Student: The target is a YciI family protein with this sequence: MSLFTVTYRYTPGSGAGRDEHRPAHLAFLQRLFDEGRLVVSGPTDATGPEPGALLVVRGDSVDDVDATMAGDPFARQGYVERTTRSWAPKFGAARLAETVVETVQTGSAAAR

The starting design is an 80-residue minibinder: MILSEEDRARLRELIRKMKDAYDRGDREAWARSRRELYDYIADLSRKYPDVEEQRSLGRELMALFKEAGVVPSETATNPP

Where do the two meet?

Tutor: Mainly along a target helix, where Pro23, Leu26 and Ala27 form a nonpolar patch bordered by Glu20, Gln30, Arg31 and Asp34. A second stretch of the target contributes Pro73, Arg76 and Gln77. The binder faces this site with helices 2, 3 and 4. All the structures and binding outcomes we discuss are computed, not measured.

Student: Each round is compared with the best design so far, the template. What does Y38L do in round 1?

Tutor: Tyr38, on binder helix 2, rests against the target's Leu26, Ala27 and Gln30. With the swap, computed binding goes down. No reliable pose emerges, but the smaller leucine may cover too little of the patch in this design.

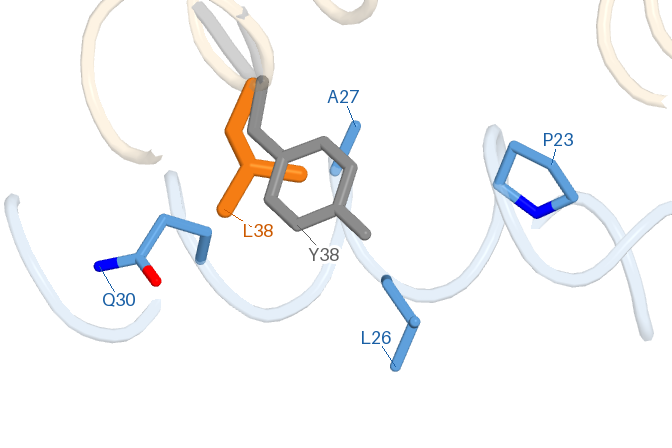
Y38L laid onto the template's pose, with the old side chain gray, the new one orange, and target Pro23, Leu26, Ala27 and Gln30 blue. Here and below, any dashes link polar atoms that lie close in one sampled model; only those that persist from model to model count as bonds in the text.

Student: And A76L in round 2?

Tutor: Ala76, on binder helix 4, has no consistent partner. The variant scores about level with the template, which stays. Leu76 reaches the target's Pro23 and Leu26, and binder Thr77 also meets Leu26, yet these contacts bring no clear benefit.

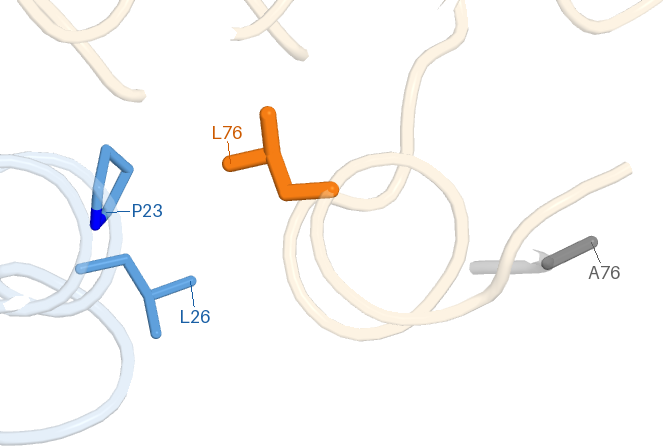
A76L near target Pro23 and Leu26, with the old binder laid onto the new pose.

Student: Round 3 pairs Y38L with V51L. What happens?

Tutor: Binder Tyr38 covers the target's Leu26, Ala27 and Gln30, while Val51 on helix 3 only grazes target Arg76 and Gln77. The pair comes out behind in the prediction. Its placement is uncertain, so we learn only that V51L does not make up for Y38L here.

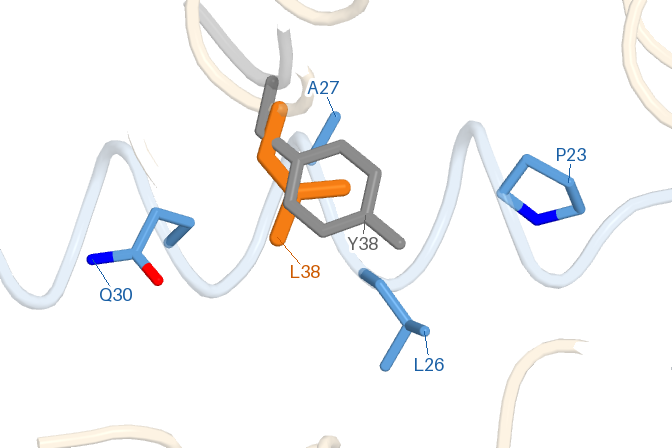
Y38L with target Pro23, Leu26, Ala27 and Gln30.

Student: What about R35K in round 4?

Tutor: Arg35, on binder helix 2, forms a salt bridge with the target's Asp34. The swap is computed to be unfavorable. Lysine keeps the charge but has less reach and fewer hydrogen-bonding options, which might matter, though there is no dependable pose to check.

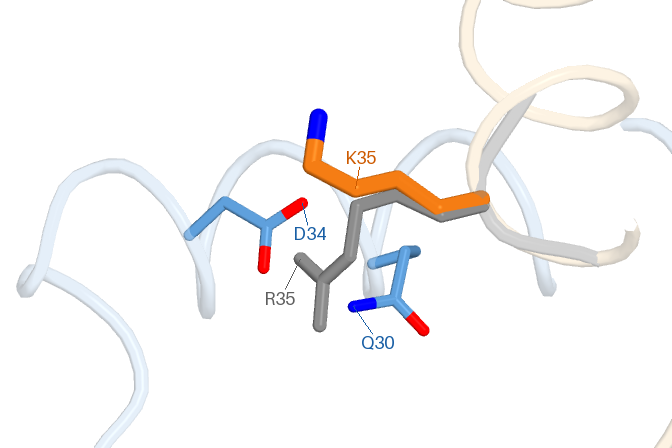
R35K laid onto the template's pose, beside target Gln30 and Asp34.

Student: Round 5 combines M62R and E74L. Where do they sit?

Tutor: Met62, on binder helix 3, lies against the target's Glu20 and Pro23, and Glu74, on helix 4, against target Ala111. This variant scores below the template and has no well-defined pose. Putting a charge beside the nonpolar proline could be costly, but either swap may be responsible.

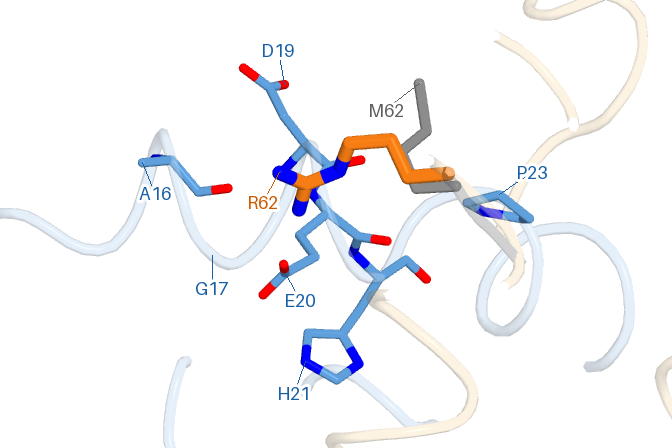
M62R laid onto the template's pose, near target Asp19, Glu20, His21 and Pro23.

Student: How do Y38L, S45M and R46D fare together in round 6?

Tutor: All lie on binder helix 2. Tyr38 covers target Leu26, Ala27 and Gln30, Ser45 hardly reaches target Pro73 and Arg76, and Arg46 sits near another positive charge, target Arg31. Computed binding goes up sharply, and this becomes the template.

In a shifted pose, Leu38 keeps the tyrosine's partners, Met45 packs against target Ala24 and Pro73, and Asp46 forms a salt bridge with Arg31. Binder Pro49 also gains a backbone hydrogen bond to target Arg76. Added nonpolar contact and repulsion turned into attraction probably explain the gain, though no single swap can take the credit.

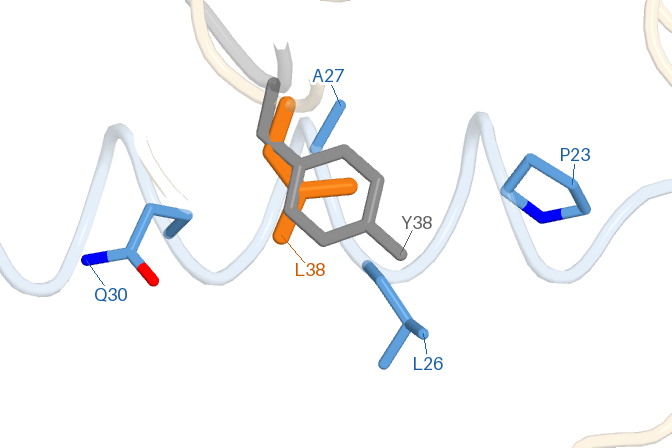
Y38L among target Pro23, Leu26, Ala27 and Gln30.

Student: Round 7 applies R35K and V51L to that template. What follows?

Tutor: Binder Arg35 now only brushes the target's Gln30 and Asp34, as Val51 does target Arg76 and Gln77. The pair comes out ahead in the prediction, and both swaps carry forward. Lys35 lies against Gln30 and bridges to Asp34, and Leu51 leans on Arg76, although binder Asp39 and Ala42 lose contacts with target Arg31. Both swaps appeared in losing variants earlier, so their value may depend on the shifted pose.

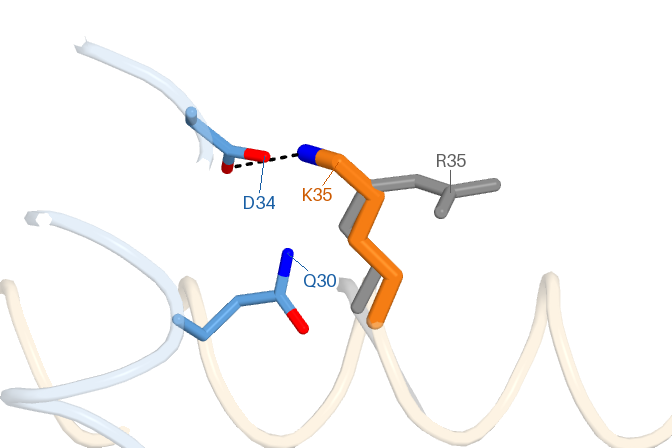
R35K with target Gln30 and Asp34.

Student: What does R34I do in round 8?

Tutor: The binder's Arg34, on helix 2, makes only glancing contact with target Leu26, Gln30 and Arg112. The variant scores far below the template, with no trustworthy pose. Those light contacts do not explain so large a drop.

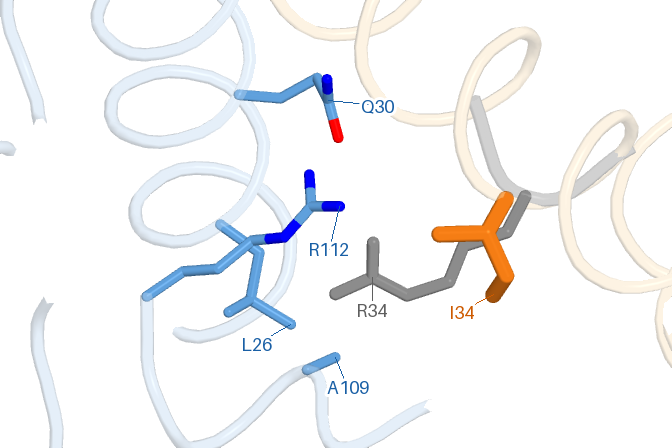
R34I laid onto the template's pose, near target Leu26, Gln30, Ala109 and Arg112.

Student: And R27A, M45Q and L51V in round 9?

Tutor: Arg27, in a binder loop, skims the target's Gln105 and Thr106. Met45 sits on target Ala24 and Pro73, and Leu51 on target Arg76. The set is computed to be strongly unfavorable. The pose moves, and Gln45 touches Ala24 and hydrogen-bonds to its backbone but loses Pro73. Val51 scarcely reaches Arg76, and Ala27 has no stable partner. Lost packing plausibly outweighs the new contacts.

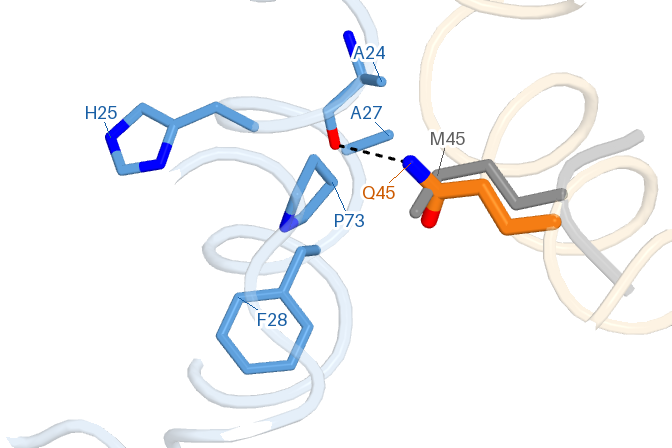
M45Q with target Ala24, His25, Ala27, Phe28 and Pro73.

Student: Round 10 brings A42W, P49Q and P72F. How does it compare?

Tutor: Binder Ala42 touches target Ala27, Pro49 in the loop has its backbone bond to target Arg76, and Pro72 on helix 4 touches target Pro23. Computed binding is essentially unchanged, so the template stays. Trp42 spreads over target Ala27, Phe28 and Arg31, Phe72 covers target Arg22, Pro23 and Leu26, and Gln49 keeps the bond. However, binder Asp43 and Asp46 lose their salt bridges to Arg31, which may cancel the extra packing.

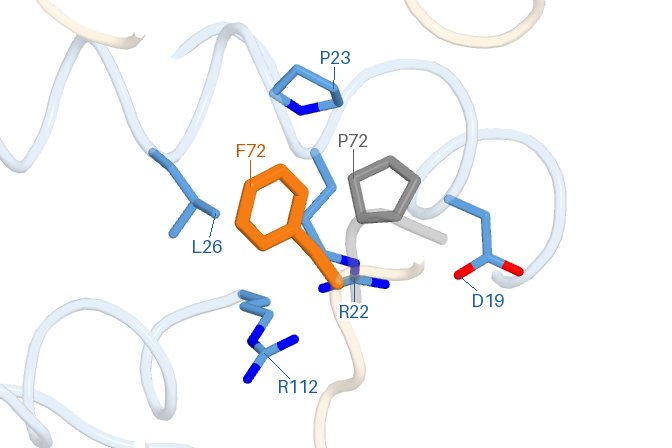
P72F with target Asp19, Arg22, Pro23, Leu26 and Arg112.

Student: What does A76L do on the current template in round 11?

Tutor: Binder Ala76 still lacks a lasting contact. The variant scores above the template and replaces it. Leu76 settles onto the target's Pro23 and Leu26, the pose adjusts, and binder Arg34 gains a hydrogen bond to target Gln30. Leucine suits that nonpolar surface, but it has the same partners in round 2, so its benefit seems to depend on the surrounding interface.

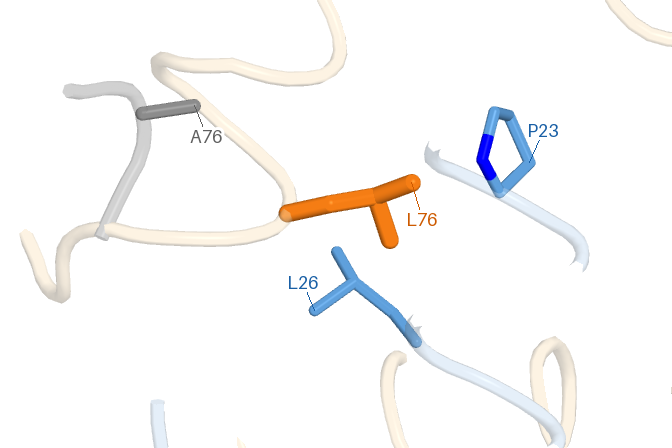
A76L beside target Pro23 and Leu26, with the old binder laid onto the new pose.

Student: How about A42V with D50K in round 12?

Tutor: Binder Ala42 now lightly touches target Ala27 and Arg31, and Asp50 in the loop grazes target Arg76. Computed binding goes down. Val42 presses on Ala27 and Arg31, Lys50 stays marginal, and binder Asp43 loses its salt bridge to Arg31. Valine may disturb that arginine, or lysine may be unwelcome near the positive Arg76.

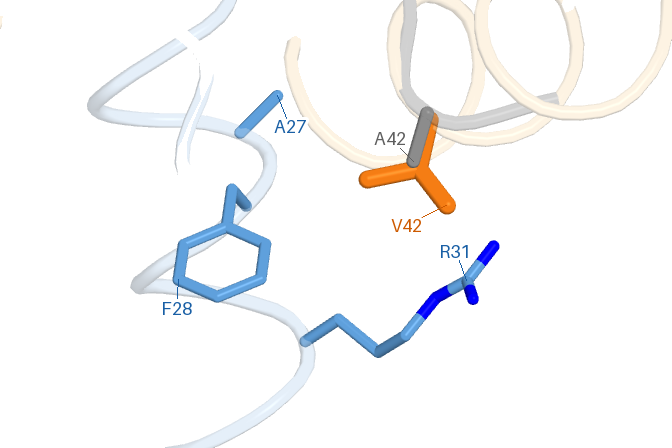
A42V with target Ala27, Phe28 and Arg31.

Student: Round 13 is P49G. What changes?

Tutor: Binder Pro49 makes a backbone hydrogen bond to the target's Arg76. The swap is computed to be roughly neutral and is not kept. Glycine makes the same bond, presumably because it requires no particular side chain.

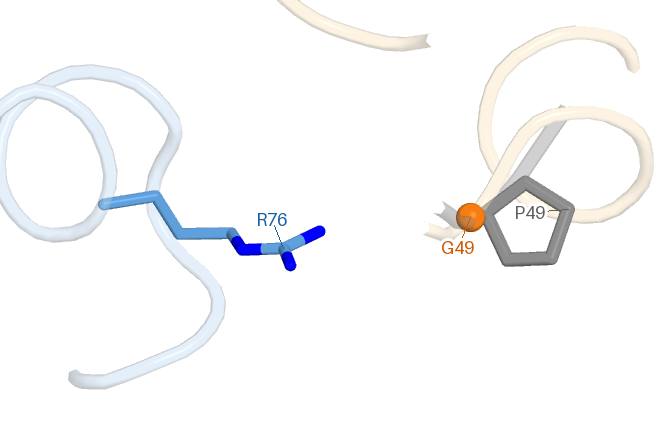
P49G beside target Arg76.

Student: And K35N with Q54Y in round 14?

Tutor: Binder Lys35 pairs with target Asp34, and Gln54 on helix 3 hydrogen-bonds to target Arg76. The variant comes out far behind in the prediction. Asn35 merely brushes target Gln30, while Tyr54 lies against target Pro73 and Arg76 without the hydrogen bond. Losing two polar links is a likely cause, even though binder Asp39 regains its hold on target Arg31.

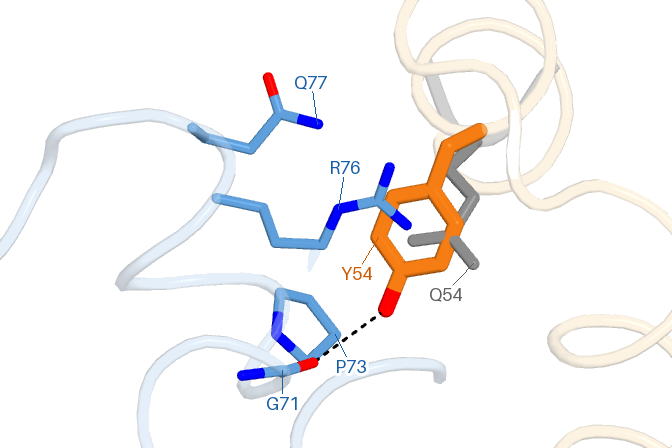
Q54Y with target Gly71, Pro73, Arg76 and Gln77.

Student: What does P49E give in round 15?

Tutor: Again, the binder's proline holds target Arg76 through a backbone bond. The prediction is about a tie, and the template stays. Glu49 preserves that bond but adds no salt bridge, which also suggests that the side chain matters little here.

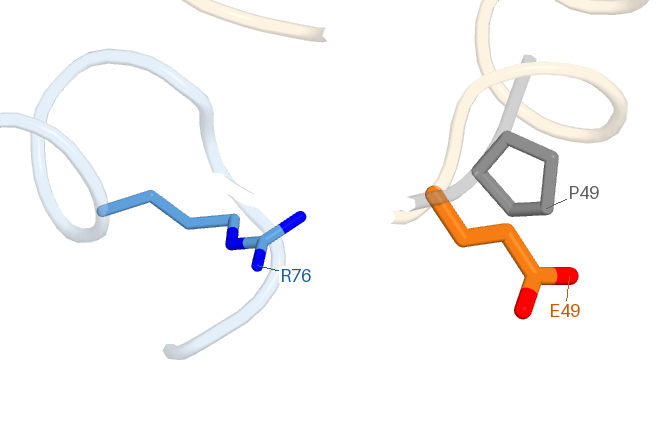
P49E beside target Arg76.

Student: Round 16 joins R34I and T77I. What is the result?

Tutor: Binder Arg34 now hydrogen-bonds to target Gln30, and Thr77 on helix 4 skims target Arg22 and Leu26. The pair scores below the template. Ile34 has no regular partner, and Ile77 remains peripheral. The lost bond may contribute, but R34I also loses in round 8, when that bond is absent, so the arginine probably does something more.

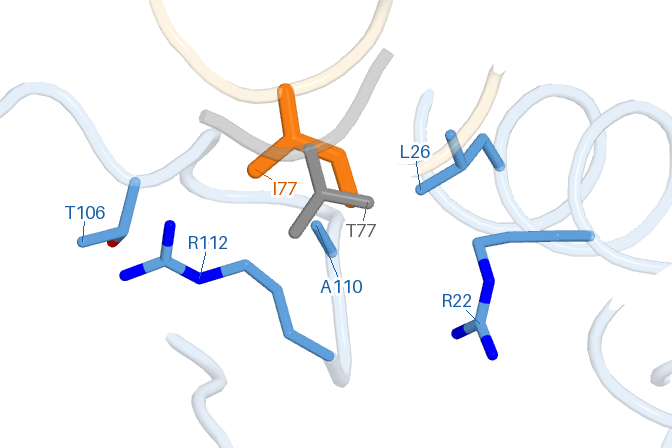
T77I with target Arg22, Leu26, Thr106, Ala110 and Arg112.

Student: What about D39N in round 17?

Tutor: Asp39, on binder helix 2, sits close to the target's Asp34, negative beside negative. Computed binding holds about steady, and the swap is not carried forward. Asn39 removes the like-charge pairing and only grazes target Gln30 and Asp34, so that repulsion may cost little.

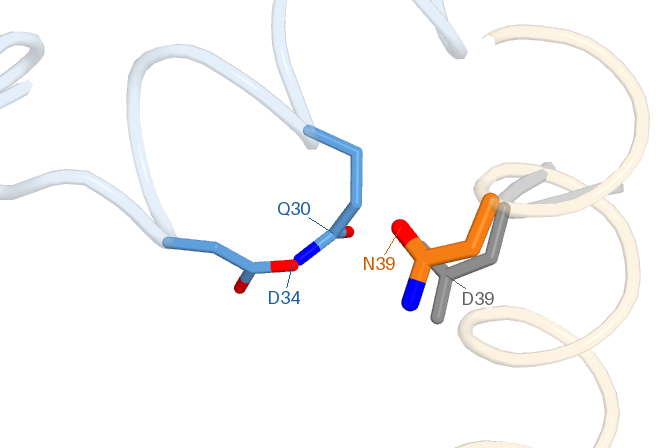
D39N with target Gln30 and Asp34.

Student: And L38E in round 18?

Tutor: Binder Leu38 lies across the target's Leu26, Ala27 and Gln30. Computed binding goes down steeply. Glu38 keeps Ala27 and Gln30 but loses Leu26, and binder Ile41 and Leu76 come away from target Pro23. A carboxylate is costly to pull out of water, and this largely nonpolar patch probably offers little in return.

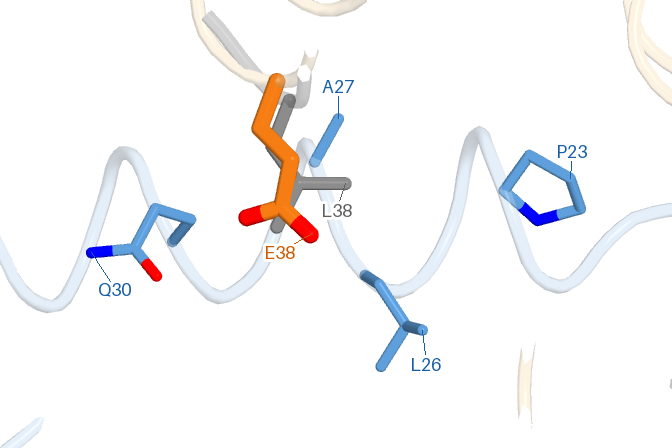
L38E with target Pro23, Leu26, Ala27 and Gln30.

Student: How do L38F and G58A do in round 19?

Tutor: Binder Leu38 has those same three partners, and Gly58 on helix 3 hardly meets target Glu20 and His21. The variant scores about even with the template, which is retained. Phe38 keeps leucine's partners and Ala58 rests on Glu20 and His21, but binder Ile41, Arg59 and Ser73 each lose a contact. The gains and losses may simply balance.

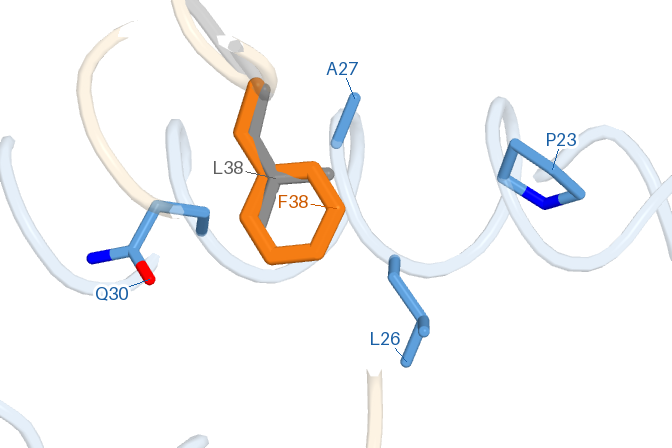
L38F with target Pro23, Leu26, Ala27 and Gln30.

Student: Which design ranks best overall?

Tutor: The template from round 11, which carries R35K, Y38L, S45M, R46D, V51L and A76L. It scores far above the start, and its interface is predicted with confidence. Its sequence is: MILSEEDRARLRELIRKMKDAYDRGDREAWARSRKELLDYIADLMDKYPDLEEQRSLGRELMALFKEAGVVPSETLTNPP

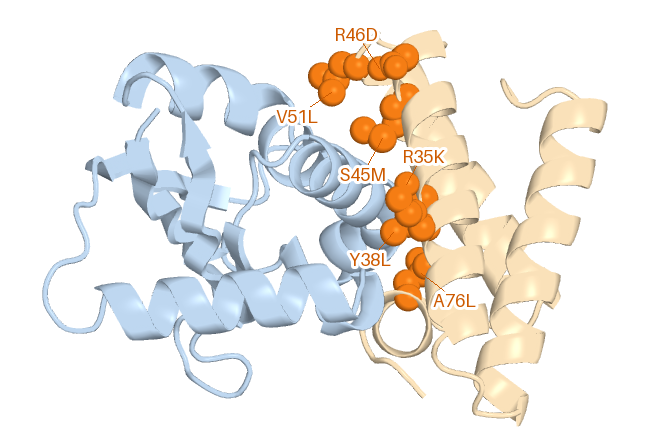
The whole final complex, with the target pale blue, the binder pale orange, and side chains that differ from the start as orange spheres.

Student: So what does this target want from a binder?

Tutor: The predictions favor nonpolar cover over the target's Pro23, Ala24, Leu26, Ala27 and Pro73. Binder Leu38, Met45 and Leu76 supply it alongside Ile41, Phe65 and Pro72, while Leu51 lies against target Arg76. Around that core they favor matched polar partners: binder Asp43 and Asp46 for target Arg31, Lys35 for target Asp34, Arg34 for target Gln30, and Gln54 and Arg55 for target Arg76 and Gln77. Binder position 49 tolerates varied side chains.

They disfavor glutamate at binder position 38 and isoleucine at 34. Combined swaps also argue, less directly, against making position 45 polar, giving up the polar links at 35 and 54, or adding bulk at 42 at the expense of salt bridges to target Arg31. Each preference needs judging in context, since the same swap can score differently once its neighbors and the pose change.